Client: Which surface of this Micrococcales acylphosphatase does the antibody Fv cover?

The target: MVRVHVVVHGMVQGVGFRFSARVEAQRHGVTGWVRNRSDGAVEAELEGEPAAIDRMLAWFDEGPPGASVSSMTSSDLEPTGEPGFRVLS

The starting binder: VH: QVQLVQSGAEVKKPGASVKVSCKASGYTYTPSTLHWVRQAPGQGLEWIGYIIPGDGDAYYNQKFKNRVTMTRDTSTSTAYMELSRLRSEDTAVYYCARRPFPIELDVGQLSIWGQGTTLTVSS VL: DIQMTQSPSSLSASVGDRVTITCKASQSSIGGVKYYVNWYQQKPGKAPKLLIYATSKLESGVPSRFSGSGSGTDFTLTISPVQAEDFATYYCQQKYKGLYTFGAGTKLELK

Computed backbone of the complex, before any changes:
Amino acid sequence: MVRVHVVVHGMVQGVGFRFSARVEAQRHGVTGWVRNRSDGAVEAELEGEPAAIDRMLAWFDEGPPGASVSSMTSSDLEPTGEPGFRVLS
Amino acid sequence: QVQLVQSGAEVKKPGASVKVSCKASGYTYTPSTLHWVRQAPGQGLEWIGYIIPGDGDAYYNQKFKNRVTMTRDTSTSTAYMELSRLRSEDTAVYYCARRPFPIELDVGQLSIWGQGTTLTVSS
Amino acid sequence: DIQMTQSPSSLSASVGDRVTITCKASQSSIGGVKYYVNWYQQKPGKAPKLLIYATSKLESGVPSRFSGSGSGTDFTLTISPVQAEDFATYYCQQKYKGLYTFGAGTKLELK
């Protein structure tokens, strides 16, 4: 199990990013959370098998239709084992 | 340190196919895309596409549609690019490249490159 | 689609000179989205080497005589002072909506 912190900037809010991220996370068995930040970024923590996290980071790099991701940051975290994927406000 | 080591030079005839390999060493896991870029003699860099090593999904520059296939073998940490129906214009050096993980800021830079594989297509 | 126009295609310089290479993206920012450019150095027979990412950030191990700047569609790479090992070809590159585009290159030659 791998856990990562990811932040994306660009045209990423108001385009369905968070809800699309939950759909992708559920599809790939990824747990964690996603939220909008006050600076306009989308922030998430993603936990799952290495292959599923690789897929999720590639998805975040592009986002849903209508998004334009200009930059991404990522870093390793310790897995928590907590279930579910939450959309935070 | 991550290194990308590519397969050796290839000589092919028009109409044939070529399969170039790119092996990652220095770690066993990297959640990042692996890119292929080519350079014809005396010319600039041309992006071919990338593969997501985790699930094998690939995304191609439309110029190469229906002629390029990218695959990987996770057990050997090796990616492959196959180009079919070769033409003389496909003569180039083919590079694999990727970004390291974790990364403080990623704006699409390719920070780690293989040494290149020379393909010559001639009759 | 993004097109990257580099200029000049070549230039000559002496060791100690200050040189500037420019890169123009065909697409401008709309709605406040910030564009970034990356710069690579390539010597004959070698793979490209990342110098500058995110327009102005130096890759690890790159000398401070290299610098990058720009915004909107106009970006520059500056080398000051030029050293003997800097004679090479330089490429700009941008990612936009999953597409990766390189400029045609600028060859820096010894005068």

Consultant: It covers a helix and the neighboring strand. On the target helix, heavy-chain Ile52 rests against Asp54, Arg55 and Ala58, while heavy-chain Arg99 and light-chain Lys95 form salt bridges with Asp61. The CDR-H3 backbone hydrogen-bonds to target Met72 and Ser74 on the strand. Numbering is sequential along each chain. All structures here are predictions, and every outcome is computed from them, not measured.

Client: What comes of heavy-chain p.Arg99Lys + light-chain p.Lys95Thr?

Consultant: A large predicted loss, with no reliable pose. Both partners of target Asp61 change. Lysine stays positive, but threonine is short and neutral, so weakened charge pairing is a plausible cause.

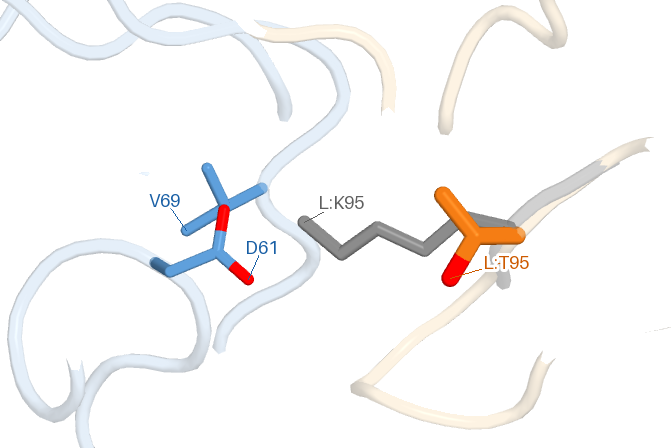
Light-chain p.Lys95Thr is overlaid on the parent pose near target Asp61 and Val69, with the old side chain gray, the new orange and target residues blue. Here and below, any dashes link polar atoms that lie close in one sampled model; the text goes by what most predictions agree on, which may be fewer bonds.

Client: And heavy-chain p.Ile52Glu + p.Phe101Tyr?

Consultant: The predicted loss is large, and the pose is uncertain. Glutamate may be repelled by target Asp54, while tyrosine adds a hydroxyl where phenylalanine meets the target's nonpolar Val4 and Leu57. Either could contribute.

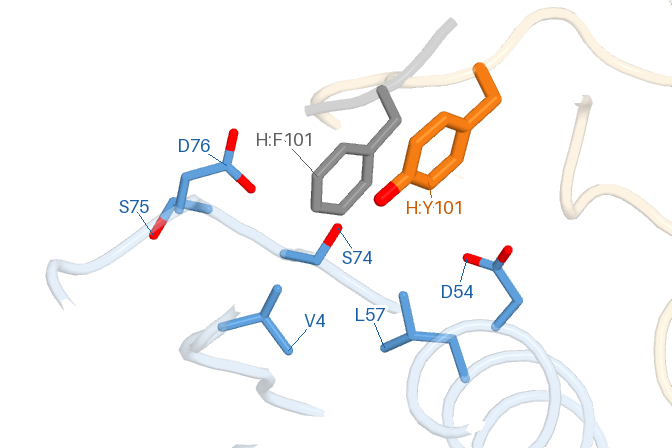
Heavy-chain p.Phe101Tyr is shown with target Val4, Leu57 and Asp76.

Client: How about heavy-chain p.Leu105Glu + light-chain p.Lys57Asn?

Consultant: A large predicted gain makes this mutant the parent. Heavy-chain residue 105 only grazes the strand before and after, and light-chain residue 57 has no stable contact. Elsewhere, heavy-chain Tyr29 gains a hydrogen bond to target Asp54 as heavy-chain Ser32 loses one. The swapped residues' own contacts don't explain the result.

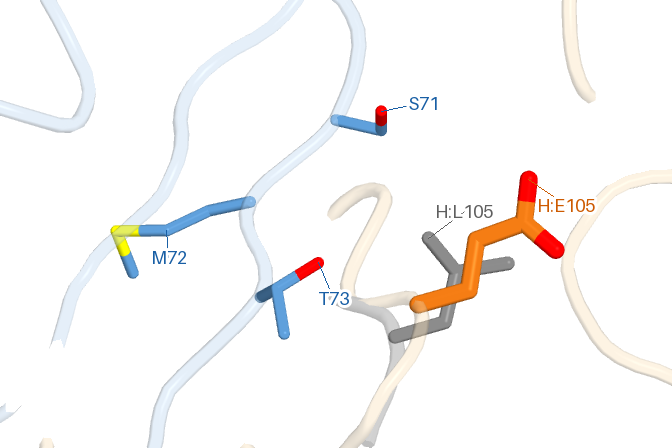
Heavy-chain p.Leu105Glu appears beside target Ser71, Met72 and Thr73.

Client: What does heavy-chain p.Pro102Gln + p.Asp106Tyr do?

Consultant: It brings a large predicted loss. Glutamine gives up proline's contact with target Ser75. Tyrosine keeps the backbone bond to target Met72 but leans on Asp61, whose salt bridge with heavy-chain Arg99 disappears, perhaps through crowding. Heavy-chain Phe101 also leaves target Val4 and Leu57.

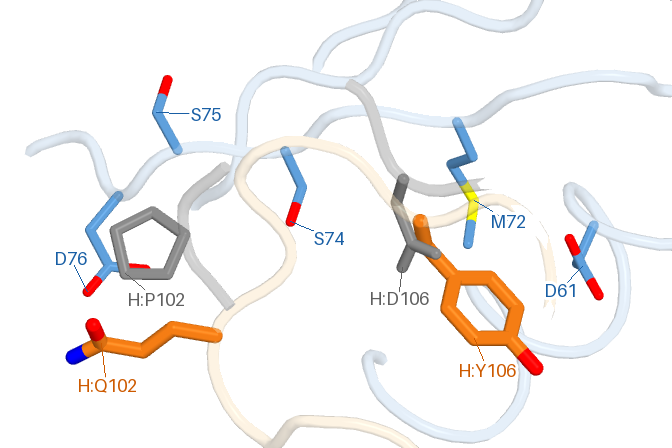
Heavy-chain p.Pro102Gln + p.Asp106Tyr is drawn with target Asp61, Met72 and Ser75.

Client: And heavy-chain p.Pro53Leu + p.Phe101His + light-chain p.Val33Ile?

Consultant: That is a predicted loss. Histidine hydrogen-bonds to target Ser74 and Asp76 but drops phenylalanine's packing against Val4 and Leu57, possibly a poor trade. Leucine, like proline, only brushes target Asp54, and isoleucine keeps target Met11 while adding Ser68.

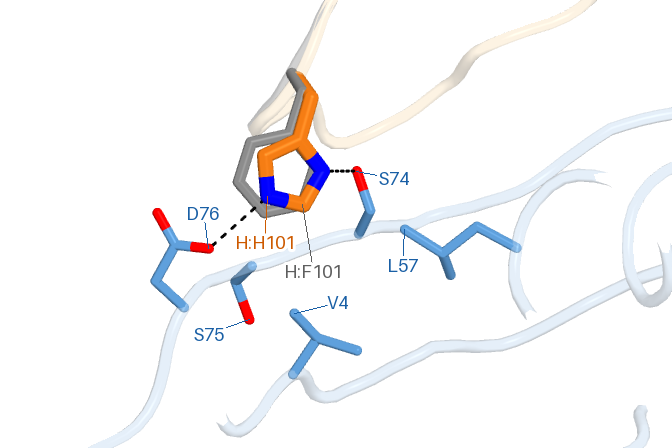
Heavy-chain p.Phe101His appears with target Val4, Leu57, Ser74 and Asp76.

Client: What about heavy-chain p.Ser32Ala + p.Pro102Arg + p.Asp106Phe?

Consultant: A large loss is predicted. Arginine adds a salt bridge to target Asp76, but alanine loses a faint contact with Asp54, and heavy-chain Tyr29 leaves target Val2 and Pro50. Phenylalanine sits against target Asp61, as tyrosine does, hinting that a ring suits that spot poorly.

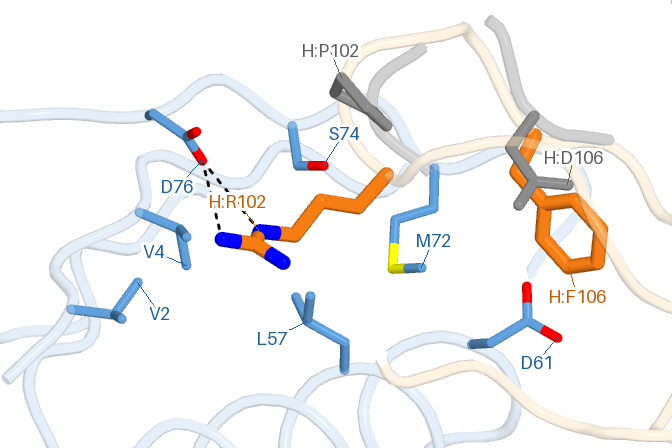
Heavy-chain p.Pro102Arg + p.Asp106Phe is shown near target Asp61, Met72 and Asp76, with the parent overlaid on the new pose.

Client: How does heavy-chain p.Pro100Ile + p.Pro102Ile + light-chain p.Lys34Glu fare?

Consultant: It gives a predicted gain and becomes the parent. Heavy-chain Ile102 touches target Ser74 as well as Ser75, while heavy-chain residue 100 still makes no lasting contact. Light-chain Glu34 forms a backbone hydrogen bond with target Ser70, which lysine only skims. Heavy-chain Phe101 now lies against target Leu57, Ala58 and Met72. Removing prolines may let the loop settle, though no swap is isolated.

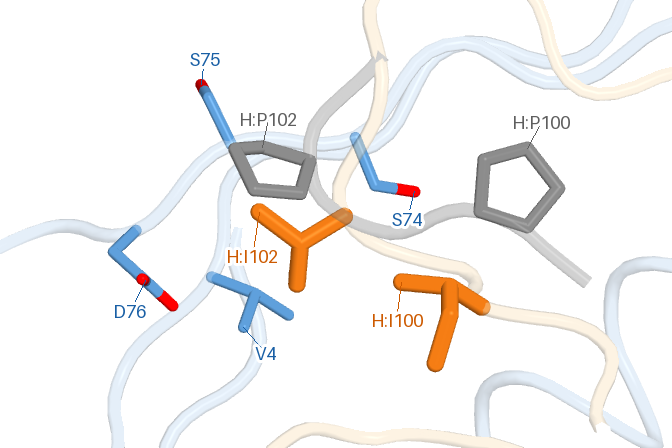
Heavy-chain p.Pro100Ile + p.Pro102Ile is drawn with target Val4, Ser74 and Ser75.

Client: And heavy-chain p.Ile52Gln + p.Asp55Gln?

Consultant: This mutant shows a large predicted loss and cannot be placed with confidence. In the parent, isoleucine packs against the helix and aspartate pairs with target Arg55. Neutral, polar glutamine probably replaces at least one of them poorly.

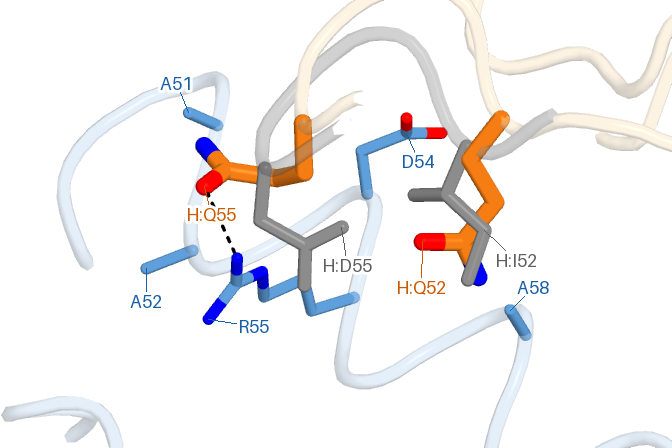
Heavy-chain p.Ile52Gln + p.Asp55Gln appears with target Asp54, Arg55 and Ala58.

Client: What follows from heavy-chain p.Phe101Asn + p.Val107Ala + light-chain p.Tyr36His?

Consultant: A predicted loss. Asparagine keeps target Leu57 but loses Ala58 and Met72. Alanine and histidine only graze target Ser71 and Ser70, where valine and tyrosine pack. All three side chains shrink, which likely loosens the fit.

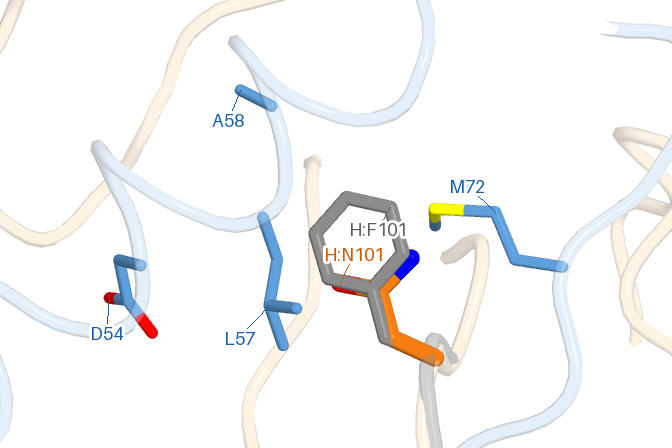
Heavy-chain p.Phe101Asn is shown with target Leu57, Ala58 and Met72.

Client: How about heavy-chain p.Gly54Met + p.Ile102Leu + light-chain p.Ile30Ser?

Consultant: The prediction is a gain, so this becomes the parent. Methionine trades glycine's backbone bond to target Asp54 for packing against Ala51 and Asp54. Leucine keeps the strand contacts, reaches target Val4 and adds a backbone bond to Ser74. Serine just brushes target Met11. The added nonpolar packing may be what helps.

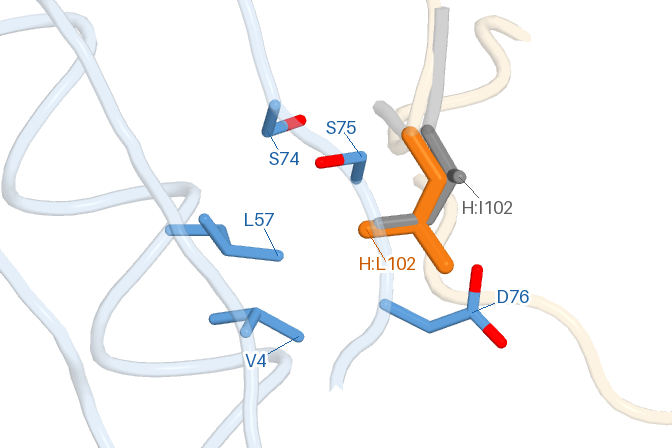
Heavy-chain p.Ile102Leu appears beside target Val4, Ser74 and Ser75.

Client: And heavy-chain p.Ile52Val + p.Glu104Ser + light-chain p.Lys97Arg?

Consultant: Here the predicted loss is large. Valine retains target Asp54 but misses Arg55 and Ala58, suggesting that reach matters. Serine loosens glutamate's contact with target Thr73, while arginine stays peripheral, like lysine.

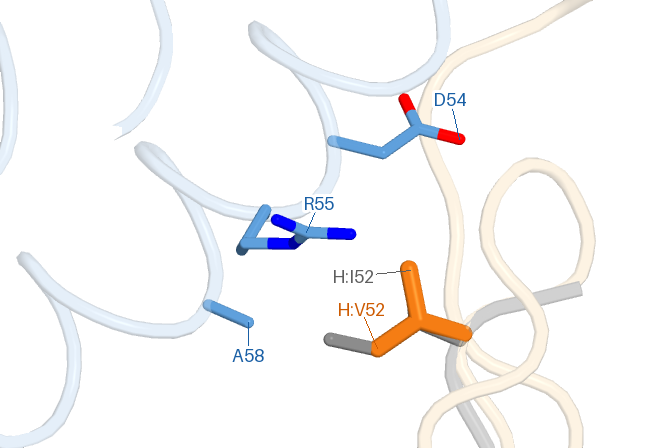
Heavy-chain p.Ile52Val is drawn with target Asp54, Arg55 and Ala58.

Client: What does heavy-chain p.Ser32Tyr + p.Phe101Arg + p.Asp106Thr give?

Consultant: A large predicted loss, with a shifted pose. Arginine forms salt bridges with target Asp54 and Asp76 but abandons Ala58 and Met72. Tyrosine moves onto target Leu57 and Met72, and threonine keeps the backbone bond. Heavy-chain Tyr29 loses its hydrogen bonds to target Pro50 and Asp54, and the new contacts apparently fail to compensate.

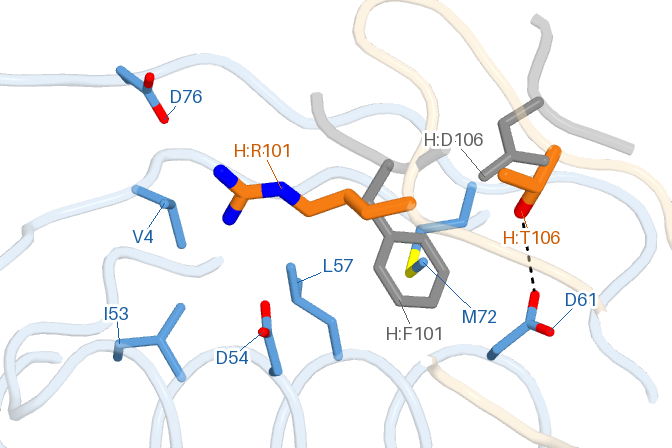
Heavy-chain p.Phe101Arg + p.Asp106Thr appears with target Asp54, Leu57, Met72 and Asp76.

Client: And heavy-chain p.Arg99Met + p.Phe101Met + light-chain p.Val33Gly?

Consultant: They produce a large predicted loss and no dependable pose. The swaps remove a charge facing target Asp61, a ring against Leu57 and a side chain against Gly10 and Met11. Their effects cannot be separated.

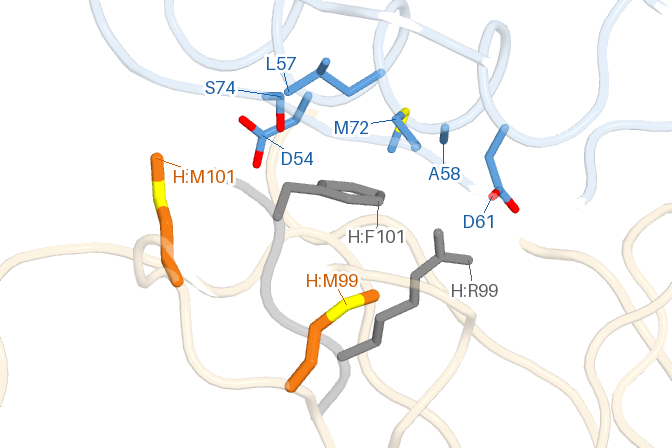
Heavy-chain p.Arg99Met + p.Phe101Met is overlaid on the parent pose near target Leu57, Asp61 and Met72.

Client: What about heavy-chain p.Asp55Glu + light-chain p.Tyr36Gln + p.Lys95Pro?

Consultant: The modelled loss is large, and the placement is unresolved. In the parent, light-chain Lys95 pairs with target Asp61 and hydrogen-bonds to the backbones of Asp61 and Val69. Proline can do neither, making it a likely contributor, though the partners of target Arg55 and Ser70 also change.

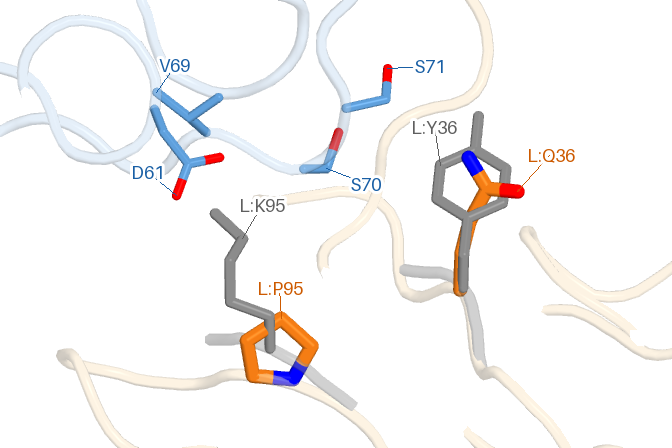
Light-chain p.Tyr36Gln + p.Lys95Pro is overlaid on the parent pose near target Asp61, Val69 and Ser70.

Client: How does heavy-chain p.Thr33Gly + p.Ile103Leu fare?

Consultant: It takes a large predicted loss, with no trustworthy pose. Threonine only skims target Ala58, and isoleucine bonds to Ser74 through its backbone, as leucine also could. The contacts leave this unexplained.

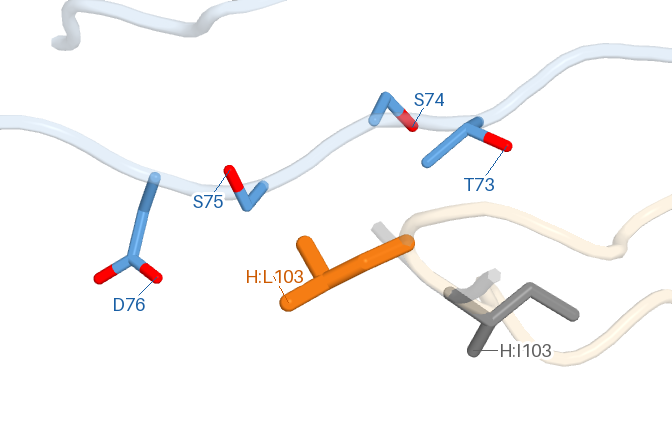
Heavy-chain p.Ile103Leu is overlaid on the parent pose near target Thr73, Ser74 and Ser75.

Client: And heavy-chain p.Asp55Glu + p.Asp57Gln?

Consultant: The prediction is essentially level, so the parent stays. Glutamine gives up a salt bridge to target Arg55, while glutamate forms one and also touches Ala51. The changes may cancel.

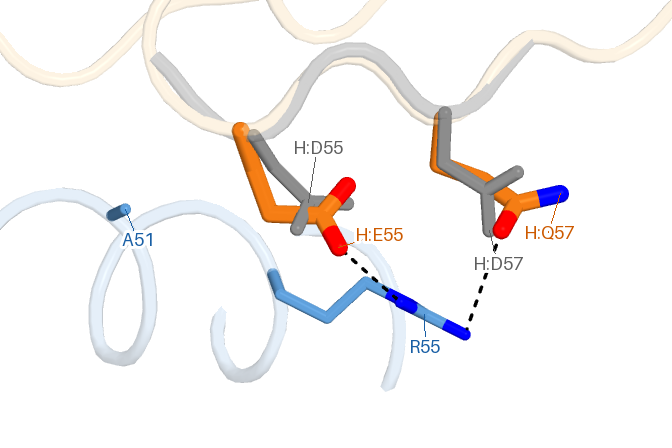
Heavy-chain p.Asp55Glu + p.Asp57Gln is shown with target Ala51 and Arg55.

Client: Which design is best overall?

Consultant: The current parent, a large predicted gain over the start. It carries heavy-chain p.Gly54Met + p.Pro100Ile + p.Pro102Leu + p.Leu105Glu and light-chain p.Ile30Ser + p.Lys34Glu + p.Lys57Asn.

Its sequence: VH: QVQLVQSGAEVKKPGASVKVSCKASGYTYTPSTLHWVRQAPGQGLEWIGYIIPMDGDAYYNQKFKNRVTMTRDTSTSTAYMELSRLRSEDTAVYYCARRIFLIEEDVGQLSIWGQGTTLTVSS VL: DIQMTQSPSSLSASVGDRVTITCKASQSSSGGVEYYVNWYQQKPGKAPKLLIYATSNLESGVPSRFSGSGSGTDFTLTISPVQAEDFATYYCQQKYKGLYTFGAGTKLELK

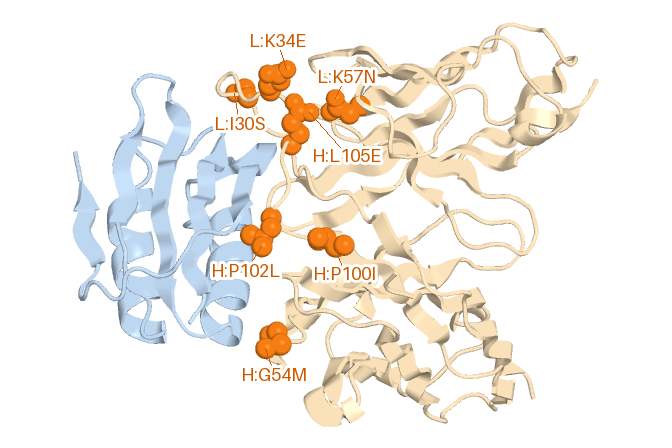
The final complex shows the target in pale blue, the binder in pale orange and side chains changed from the start as orange spheres.

Client: What does this target want from a binder?

Consultant: The swaps come in groups, so lessons about single positions are inferences. Along the helix, the predictions favor positive heavy-chain Arg99 and light-chain Lys95 at target Asp61, an acid at heavy-chain 55 or 57 for target Arg55, and heavy-chain Tyr29 hydrogen-bonding to target Pro50 and Asp54. They also favor nonpolar packing by heavy-chain Ile52, Met54 and Phe101. Along the strand, they favor heavy-chain Leu102 reaching target Val4, with heavy-chain Ile103 and Asp106 pairing backbones with target Ser74 and Met72.

They argue against smaller or polar residues at heavy-chain 52, replacing heavy-chain Phe101, aromatic rings at heavy-chain 106, and removing the positive charges around target Asp61.